# Design review: an antibody Fv against Bacillota acylphosphatase

Target acylphosphatase: MKRYNMIFKGRVQGVGFRYKSYLLANELGLTGDVNNLYDGDVELNIQGDREKIDLFLEKLAMDRFIRIDDIEIKEKELINNEEKFKLS

Starting Fv, numbered sequentially along each chain: VH: QVQLQESGAGLVKPSETLSLTCGVAGGAFIVFSYSWIRQPPGKGLEWIGEINSRGSTNYNPSLKSRVTISVDTSKSQFSLKLSSVTAADTAVYYCARAPASPDGPSPLSYWGQGTLVTVSS VL: DIQMTQSPSILSASVGDRVTITCRASQSISDGLAWYQQKPGKAPTLVIYDASSLASGVPSRFSGTESGTEFTLTISSLQPDDFATYYCQQYYSYPLTFGQGTKLEIK

Backbone model:
Amino acid sequence: MKRYNMIFKGRVQGVGFRYKSYLLANELGLTGDVNNLYDGDVELNIQGDREKIDLFLEKLAMDRFIRIDDIEIKEKELINNEEKFKLS
Amino acid sequence: QVQLQESGAGLVKPSETLSLTCGVAGGAFIVFSYSWIRQPPGKGLEWIGEINSRGSTNYNPSLKSRVTISVDTSKSQFSLKLSSVTAADTAVYYCARAPASPDGPSPLSYWGQGTLVTVSS
Amino acid sequence: DIQMTQSPSILSASVGDRVTITCRASQSISDGLAWYQQKPGKAPTLVIYDASSLASGVPSRFSGTESGTEFTLTISSLQPDDFATYYCQQYYSYPLTFGQGTKLEIK
Repeated sequence: MKRYNMIFKGRVQGVGFRYKSYLLANELGLTGDVNNLYDGDVELNIQGDREKIDLFLEKLAMDRFIRIDDIEIKEKELINNEEKFKLS
Repeated sequence: QVQLQESGAGLVKPSETLSLTCGVAGGAFIVFSYSWIRQPPGKGLEWIGEINSRGSTNYNPSLKSRVTISVDTSKSQFSLKLSSVTAADTAVYYCARAPASPDGPSPLSYWGQGTLVTVSS
Repeated sequence: DIQMTQSPSILSASVGDRVTITCRASQSISDGLAWYQQKPGKAPTLVIYDASSLASGVPSRFSGTESGTEFTLTISSLQPDDFATYYCQQYYSYPLTFGQGTKLEIK
């Protein structure tokens, strides 16, 4: 079990990033949330099995409309009682 | 910020294998593709090949019979082996990162500093 | 393989000049073209991608355009920091190929 805060840079707003993250994270049993930032970046908090988090990132990067130019990652402490990935 | 750094022997004897490693720090490793590029002294750039985090490779056909690129995701590293080297393989070798794309190759947005490899007796 | 032909090989210019470097693809590459800047002893850095999109942190005096198989890098008002060698690269299909380079020198 790992938790990360991620800032996605690139063509990540207006391309369905948040909704696709929501669907994919819940399919994989991951918890967290996703938000657009005013500078055009996307902030994502994600918690779960490390291998599932890696798979989430790989599948998200395969989307034809999303272009991830960089991801800033910080490991965070686990949160108890987070039951789903929320669309914010 | 993501940082790439090449490492390996700077001198290789003819007919031997050139071996380099690129370490990737300061960002995510797994959603990107990684390339090796070389530049002979005073000359232009030549793309050697790429690998993604799933281990899928594409090589320049001009080098394909001699090139192996591999990835170790647990160490956030990828490597180059170039066999049967000659003086023509003397160059600065760069590693670089690009987004992985289902639709083909992508531009190289981050580069290592480069390392000179000299092939000499 | 797709050949990328750059011109000129060497371009002499003064600070404040508008300069243009061209790159021609041997076949259609859509917008799959990047421009890189390289200073002596340093790695290349991405300037333009997708033929006309400015890379992060690159000054707005840089621009790229395309017409058919001909691609152009323009610097609208040359600064001292812009004297370097410039390479185009196609990433439309494998193998990735670079132009031969254009050295931009102070006049």

All structures and outcomes here are computed predictions of the interface, not measurements.

## The heavy-chain CDR1 and its neighbours

The first mutant is heavy-chain Val31Phe + Arg54Ser. Val31 rests on target Leu57, Glu58 and Ala61, while Arg54 only grazes target Glu58 and Met62. The pair is flagged for a large predicted affinity loss. No reliable pose emerges; phenylalanine may crowd the target helix, but neither change is isolated.

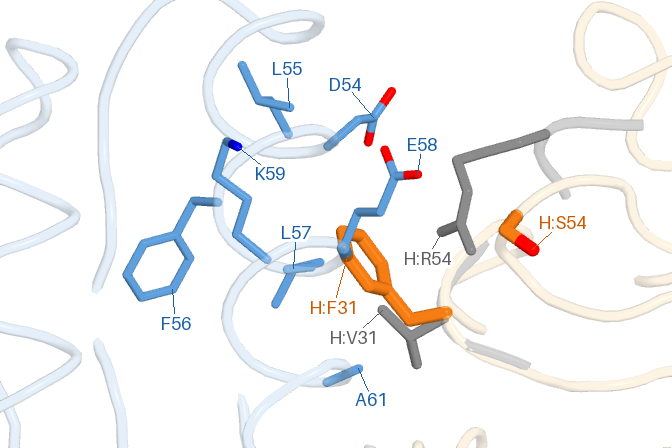
Heavy-chain Val31Phe + Arg54Ser near target Leu57, Glu58 and Ala61, with old side chains gray, new ones orange and target residues blue. Only one of the repeated predictions is pictured each time, with dashes for its possible hydrogen bonds; some don't hold up in repeat predictions, and the text doesn't count them.

Heavy-chain Arg54His alone replaces that lightly engaged arginine. Compared with the running best, predicted affinity is about the same. His54 hydrogen-bonds to target Glu58, while heavy-chain Tyr110 loses its hydrogen bond to target Asp70, possibly an even trade.

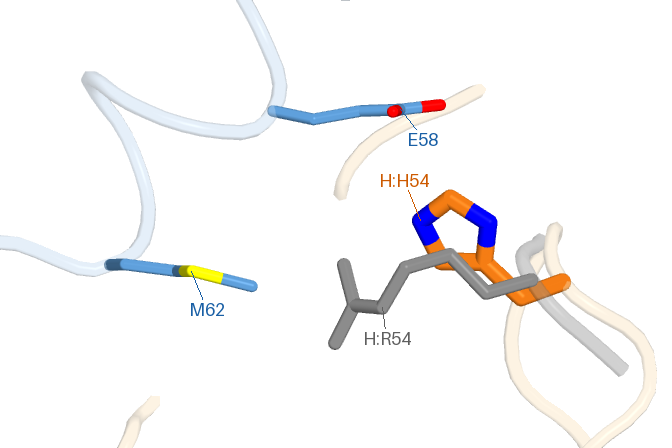
Heavy-chain Arg54His with target Glu58 and Met62.

Heavy-chain Phe32Tyr + light-chain Tyr49Gln alters two aromatics: Phe32 lies against target Ile68, Asp70 and Ile71, and Tyr49 against target Arg67. The predicted affinity flag points down. The binder cannot be placed confidently, so a poorly accommodated hydroxyl and lost packing on target Arg67 are only candidate causes.

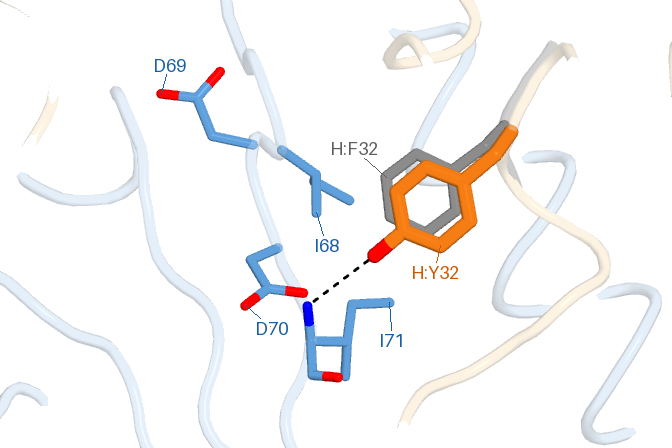
Heavy-chain Phe32Tyr with target Ile68 through Ile71.

Heavy-chain Phe32Ala + Tyr110Thr shrinks the same phenylalanine and a tyrosine that touches and hydrogen-bonds to target Asp70. The effect is to lower predicted affinity sharply. The pose is uncertain, plausibly because two rings that cover the target strand are gone.

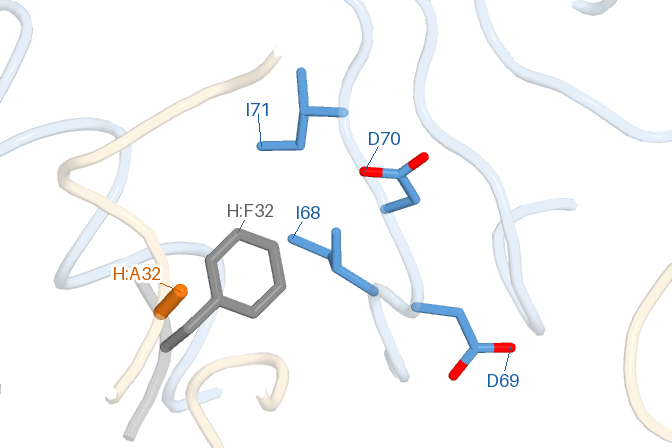
Heavy-chain Phe32Ala with target Ile68 through Ile71.

Heavy-chain Phe32Asp + Arg54Lys puts an acid at the strand contact and keeps the positive charge near target Glu58. With these installed, the binder is expected to prove far inferior. No dependable pose results; repulsion from target Asp69 and Asp70 may contribute.

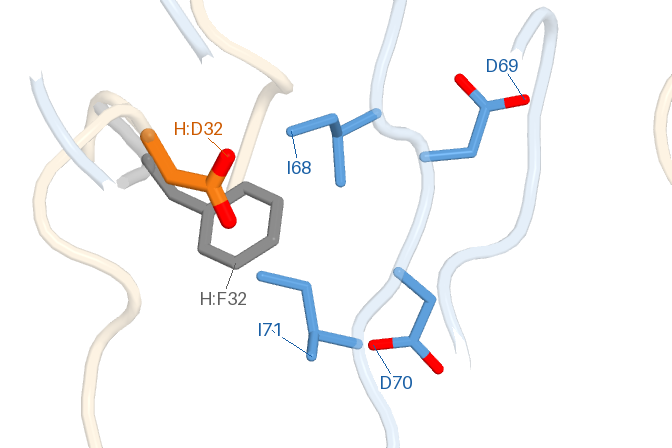
Heavy-chain Phe32Asp with target Ile68 through Ile71.

In heavy-chain Ile30Phe + Ser53Gly, the original isoleucine touches target Asp54 and Leu57, and the serine brushes target Glu58. The prediction flags little change in affinity. Phe30 keeps both contacts and adds target Glu58, but Gly53 has no stable partner and heavy-chain Ala28 leaves target Ile73, perhaps cancelling any benefit. The starting design remains the running best.

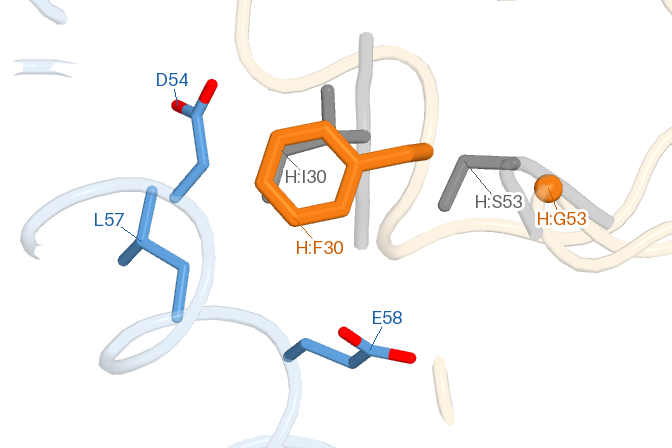
Heavy-chain Ile30Phe + Ser53Gly with target Asp54, Leu57 and Glu58.

## The heavy-chain CDR3 beside the target loop and strand

Heavy-chain Ser101Asp + Asp103Asn replaces a serine with no lasting contact and an aspartate that just reaches target Arg64. Against the running best, this mutant shows a large predicted affinity gain, and both changes are carried forward. Asp101 settles against target Arg67, while Asn103 touches target Arg64 and hydrogen-bonds to its backbone. Moving the negative charge toward Arg67 and adding an amide donor may both help, though their shares cannot be separated.

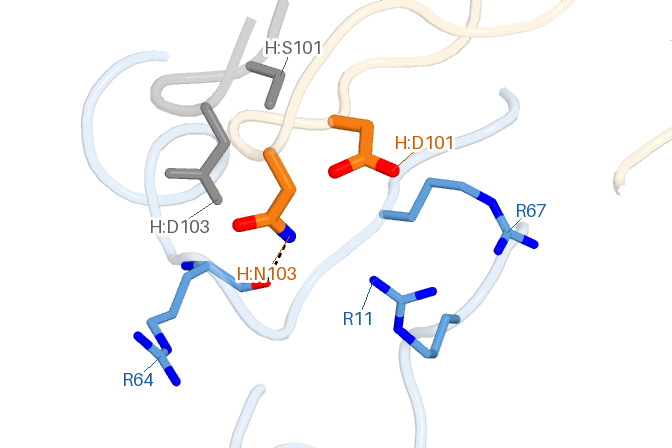
Heavy-chain Ser101Asp + Asp103Asn with target Arg11, Arg64 and Arg67.

Heavy-chain Ser109Leu changes another serine without a steady partner. The computed affinity flag points up, and the change joins the running best. Leu109 reaches target Asp69, and heavy-chain Val2 now meets target Asp70. The larger side chain probably fills unused space beside the strand.

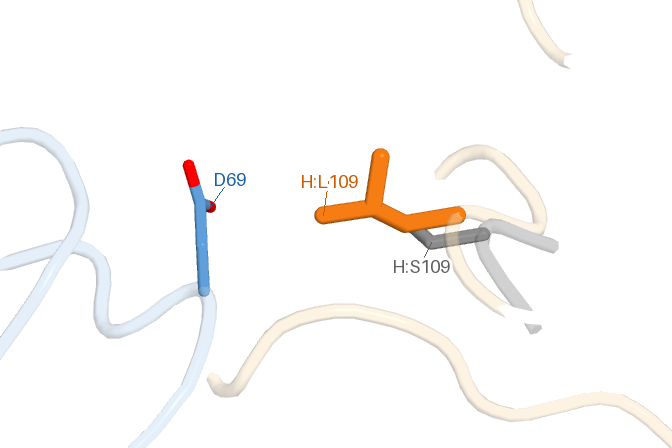
Heavy-chain Ser109Leu with target Asp69.

## The heavy-chain loops across the target helix and strand

Heavy-chain Ile30Gln + Pro102Tyr alters two helix contacts: Ile30 on target Asp54 and Leu57, and Pro102 on target Met62. Together they greatly lower predicted affinity. The binder adopts another pose, with Gln30 hydrogen-bonded to the target Ile68 backbone and Tyr102 against target Tyr4 and Ile73. This suggests that the original arrangement cannot accommodate the pair.

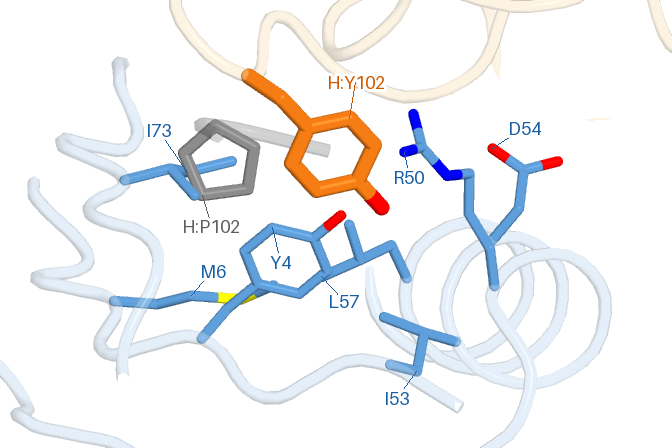
Heavy-chain Pro102Tyr with target Tyr4, Leu57 and Ile73.

Heavy-chain Val31Tyr + Ala100Tyr enlarges the helix-facing valine and an alanine whose backbone hydrogen-bonds to that of target Ile68. So equipped, the binder is predicted to be far weaker. Tyr31 hydrogen-bonds to target Asp54, and Tyr100 spreads over the helix while keeping its backbone bond. However, the pose shifts, pulling heavy-chain Ile30 off the helix and Phe32 off target Ile68. The added bulk seems to displace better-fitting contacts.

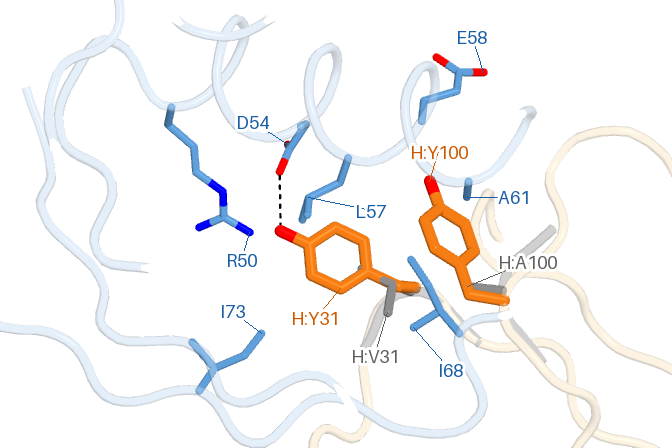
Heavy-chain Val31Tyr + Ala100Tyr with target Asp54, Leu57 and Ile68.

Heavy-chain Ala28Lys + Ala100Val replaces alanines that pair backbone to backbone with target Ile71 and Ile68, respectively; Ala28 also nestles against target Ile71 and Ile73. The flag is for a large predicted affinity loss. In a different pose, Lys28 has no stable contact and Val100 lands on target Leu57 and Ile73. Close backbone pairing probably leaves little room for larger side chains.

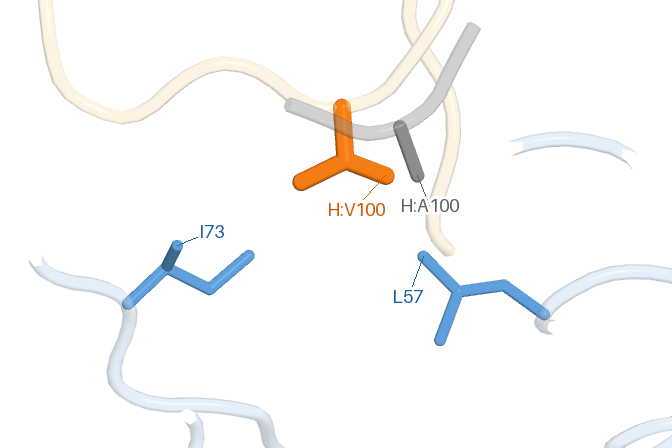
Heavy-chain Ala100Val with target Leu57 and Ile73.

Heavy-chain Pro99Asn + Ala100Val combines that valine with removal of a proline lying on target Arg67 and Asp69. Relative to the running best, modelled affinity falls steeply. Asn99 hydrogen-bonds to target Asp69 and the Ile68 backbone, but Val100 trades its backbone bond for contact with target Met62. Heavy-chain Asp101 also leaves target Arg67, and Asn103 loses its bond to target Arg64, suggesting a distorted loop.

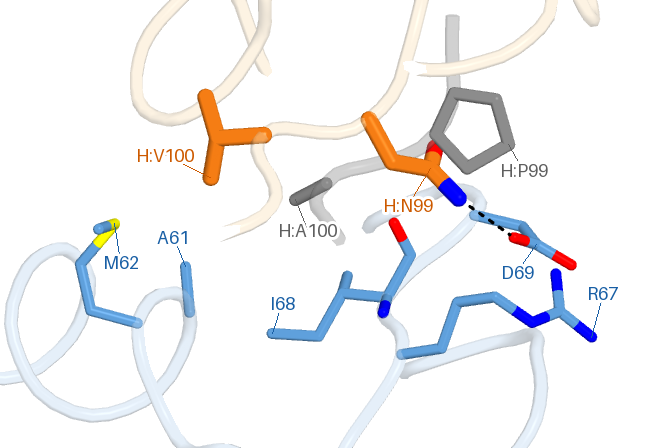
Heavy-chain Pro99Asn + Ala100Val with target Met62, Ile68 and Asp69.

Heavy-chain Phe32Glu removes the ring that now spans target Ile68 through Ile71. The predicted affinity reading is far down. No trustworthy pose remains, but this single change isolates the position: glutamate probably sacrifices nonpolar packing while bringing like charge toward target Asp69 and Asp70.

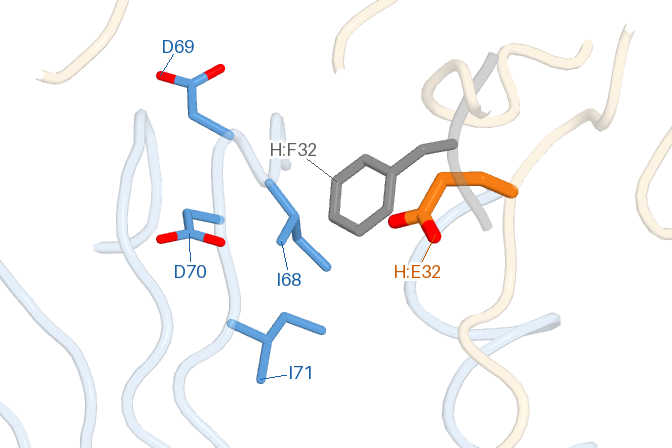
Heavy-chain Phe32Glu with target Ile68 through Ile71.

Heavy-chain Pro102Lys replaces the proline resting on target Met62. This leaves predicted affinity essentially unchanged, and the running best stands. Lys102 still touches Met62, presumably through its aliphatic stem, while heavy-chain Asn103 loses its packing against target Arg64.

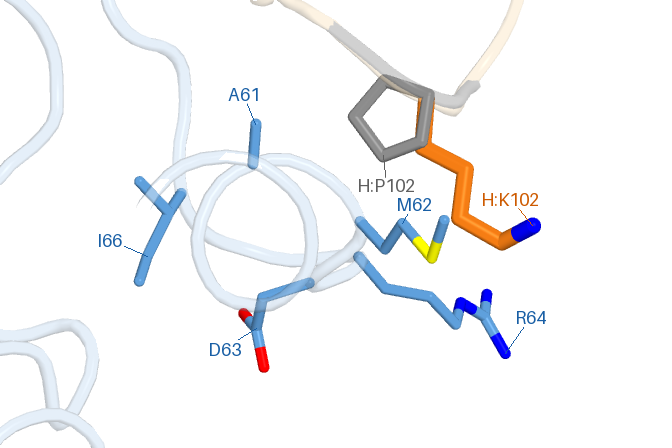
Heavy-chain Pro102Lys with target Ala61, Met62 and Arg64.

Heavy-chain Val31Ile + Pro102Lys repeats that change and extends the valine on target Leu57, Glu58 and Ala61 by one carbon. With both installed, the binder is expected to prove superior, and it becomes the running best. Ile31 touches target Leu57, Glu58 and Ile68, and Lys102 now hydrogen-bonds to the backbones of target Ala61, Asp63 and Ile66, although some packing elsewhere is lost. Since lysine alone is neutral, isoleucine appears to make the difference, either directly or by helping seat the lysine.

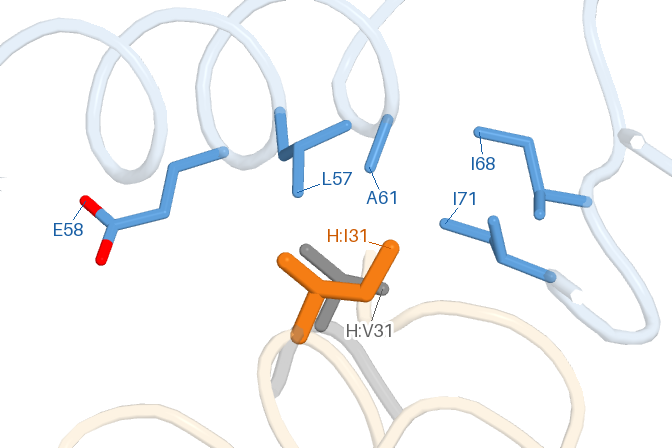
Heavy-chain Val31Ile with target Leu57, Glu58 and Ile68.

Heavy-chain Ala100Tyr by itself enlarges the alanine that both touches target Ile68 and bonds to its backbone. It is flagged for a severe predicted affinity loss. Tyr100 moves onto target Ala61 and Met62, its backbone bond disappears, and heavy-chain Lys102 loses its hydrogen bonds. The ring likely pushes the loop out of position.

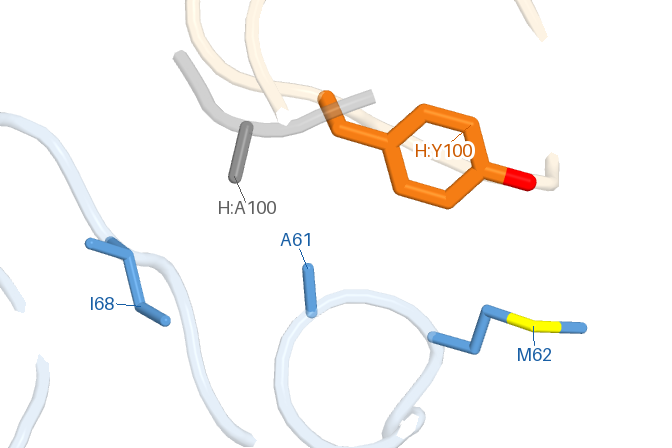
Heavy-chain Ala100Tyr with target Ala61, Met62 and Ile68.

## The heavy-chain CDR1 and its outer edge

Heavy-chain Ile31Leu + Phe32Leu alters the isoleucine bridging target helix and strand and the ring on target Ile68, Asp69 and Asp70. Compared with the running best, predicted affinity is much lower. Without a reliable pose, contacts cannot explain this, but hydrophobicity alone appears insufficient at one or both positions.

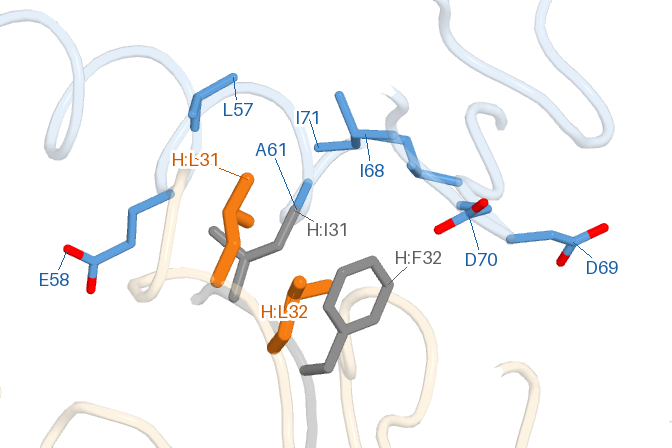
Heavy-chain Ile31Leu + Phe32Leu with target Leu57, Ile68 and Asp70.

Heavy-chain Gly26Leu adds a side chain where glycine skims target Asp70 and Glu72. The computed affinity flag points down. Leu26 finds no steady partner. Heavy-chain Phe29 gains contacts with target Tyr4, Met6 and Arg50, but heavy-chain Val2 and Ala28 lose their backbone hydrogen bonds to target Asp70 and Ile71. Glycine may permit a turn that keeps this edge aligned.

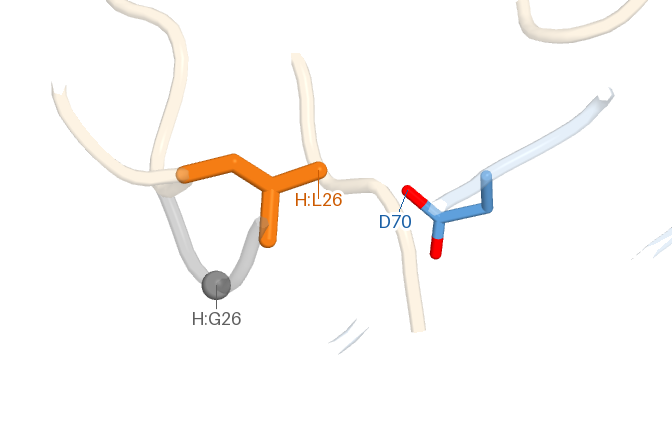
Heavy-chain Gly26Leu with target Asp70.

## The whole interface

The overall best design carries heavy-chain Val31Ile + Ser101Asp + Pro102Lys + Asp103Asn + Ser109Leu. Its interface is confidently modelled, and it is predicted to bind far better than the starting Fv.

Final sequence: VH: QVQLQESGAGLVKPSETLSLTCGVAGGAFIIFSYSWIRQPPGKGLEWIGEINSRGSTNYNPSLKSRVTISVDTSKSQFSLKLSSVTAADTAVYYCARAPADKNGPSPLLYWGQGTLVTVSS VL: DIQMTQSPSILSASVGDRVTITCRASQSISDGLAWYQQKPGKAPTLVIYDASSLASGVPSRFSGTESGTEFTLTISSLQPDDFATYYCQQYYSYPLTFGQGTKLEIK

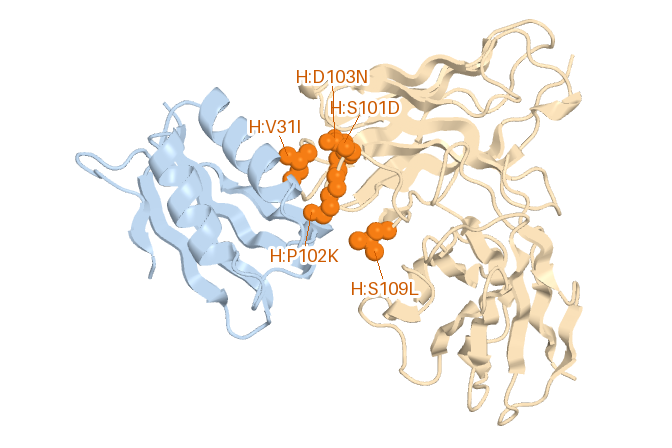
The final complex, with the target pale blue, the binder pale orange and side chains that differ from the start as orange spheres.

The predictions favor a binder that follows the target strand from Arg67 to Ile73 closely. On the heavy chain, that means small Ala28 and Ala100 for backbone pairing, with Gly26 and Pro99 probably shaping the loops. Heavy-chain Phe32 supplies a nonpolar ring over the strand, and branched Ile31 bridges to the helix. Target Asp69 and Asp70 are met by positively charged heavy-chain Arg97 and by packing from Leu109 and Tyr110, while light-chain Tyr49 holds target Arg67.

Near the target loop, the predictions favor polar heavy-chain residues: Asp101 and Asn103 as a pair, although their first contacts do not persist, and Lys102 as a backbone-binding donor when Ile31 is present. Heavy-chain positions 30, 53 and 54 tolerate some variation. The predictions argue against an acid at heavy-chain 32 and bulk at 26 or 100 and, from combined changes only, against aromatics at 31 or other replacements for Phe32. New contacts do not appear to compensate for lost backbone pairing.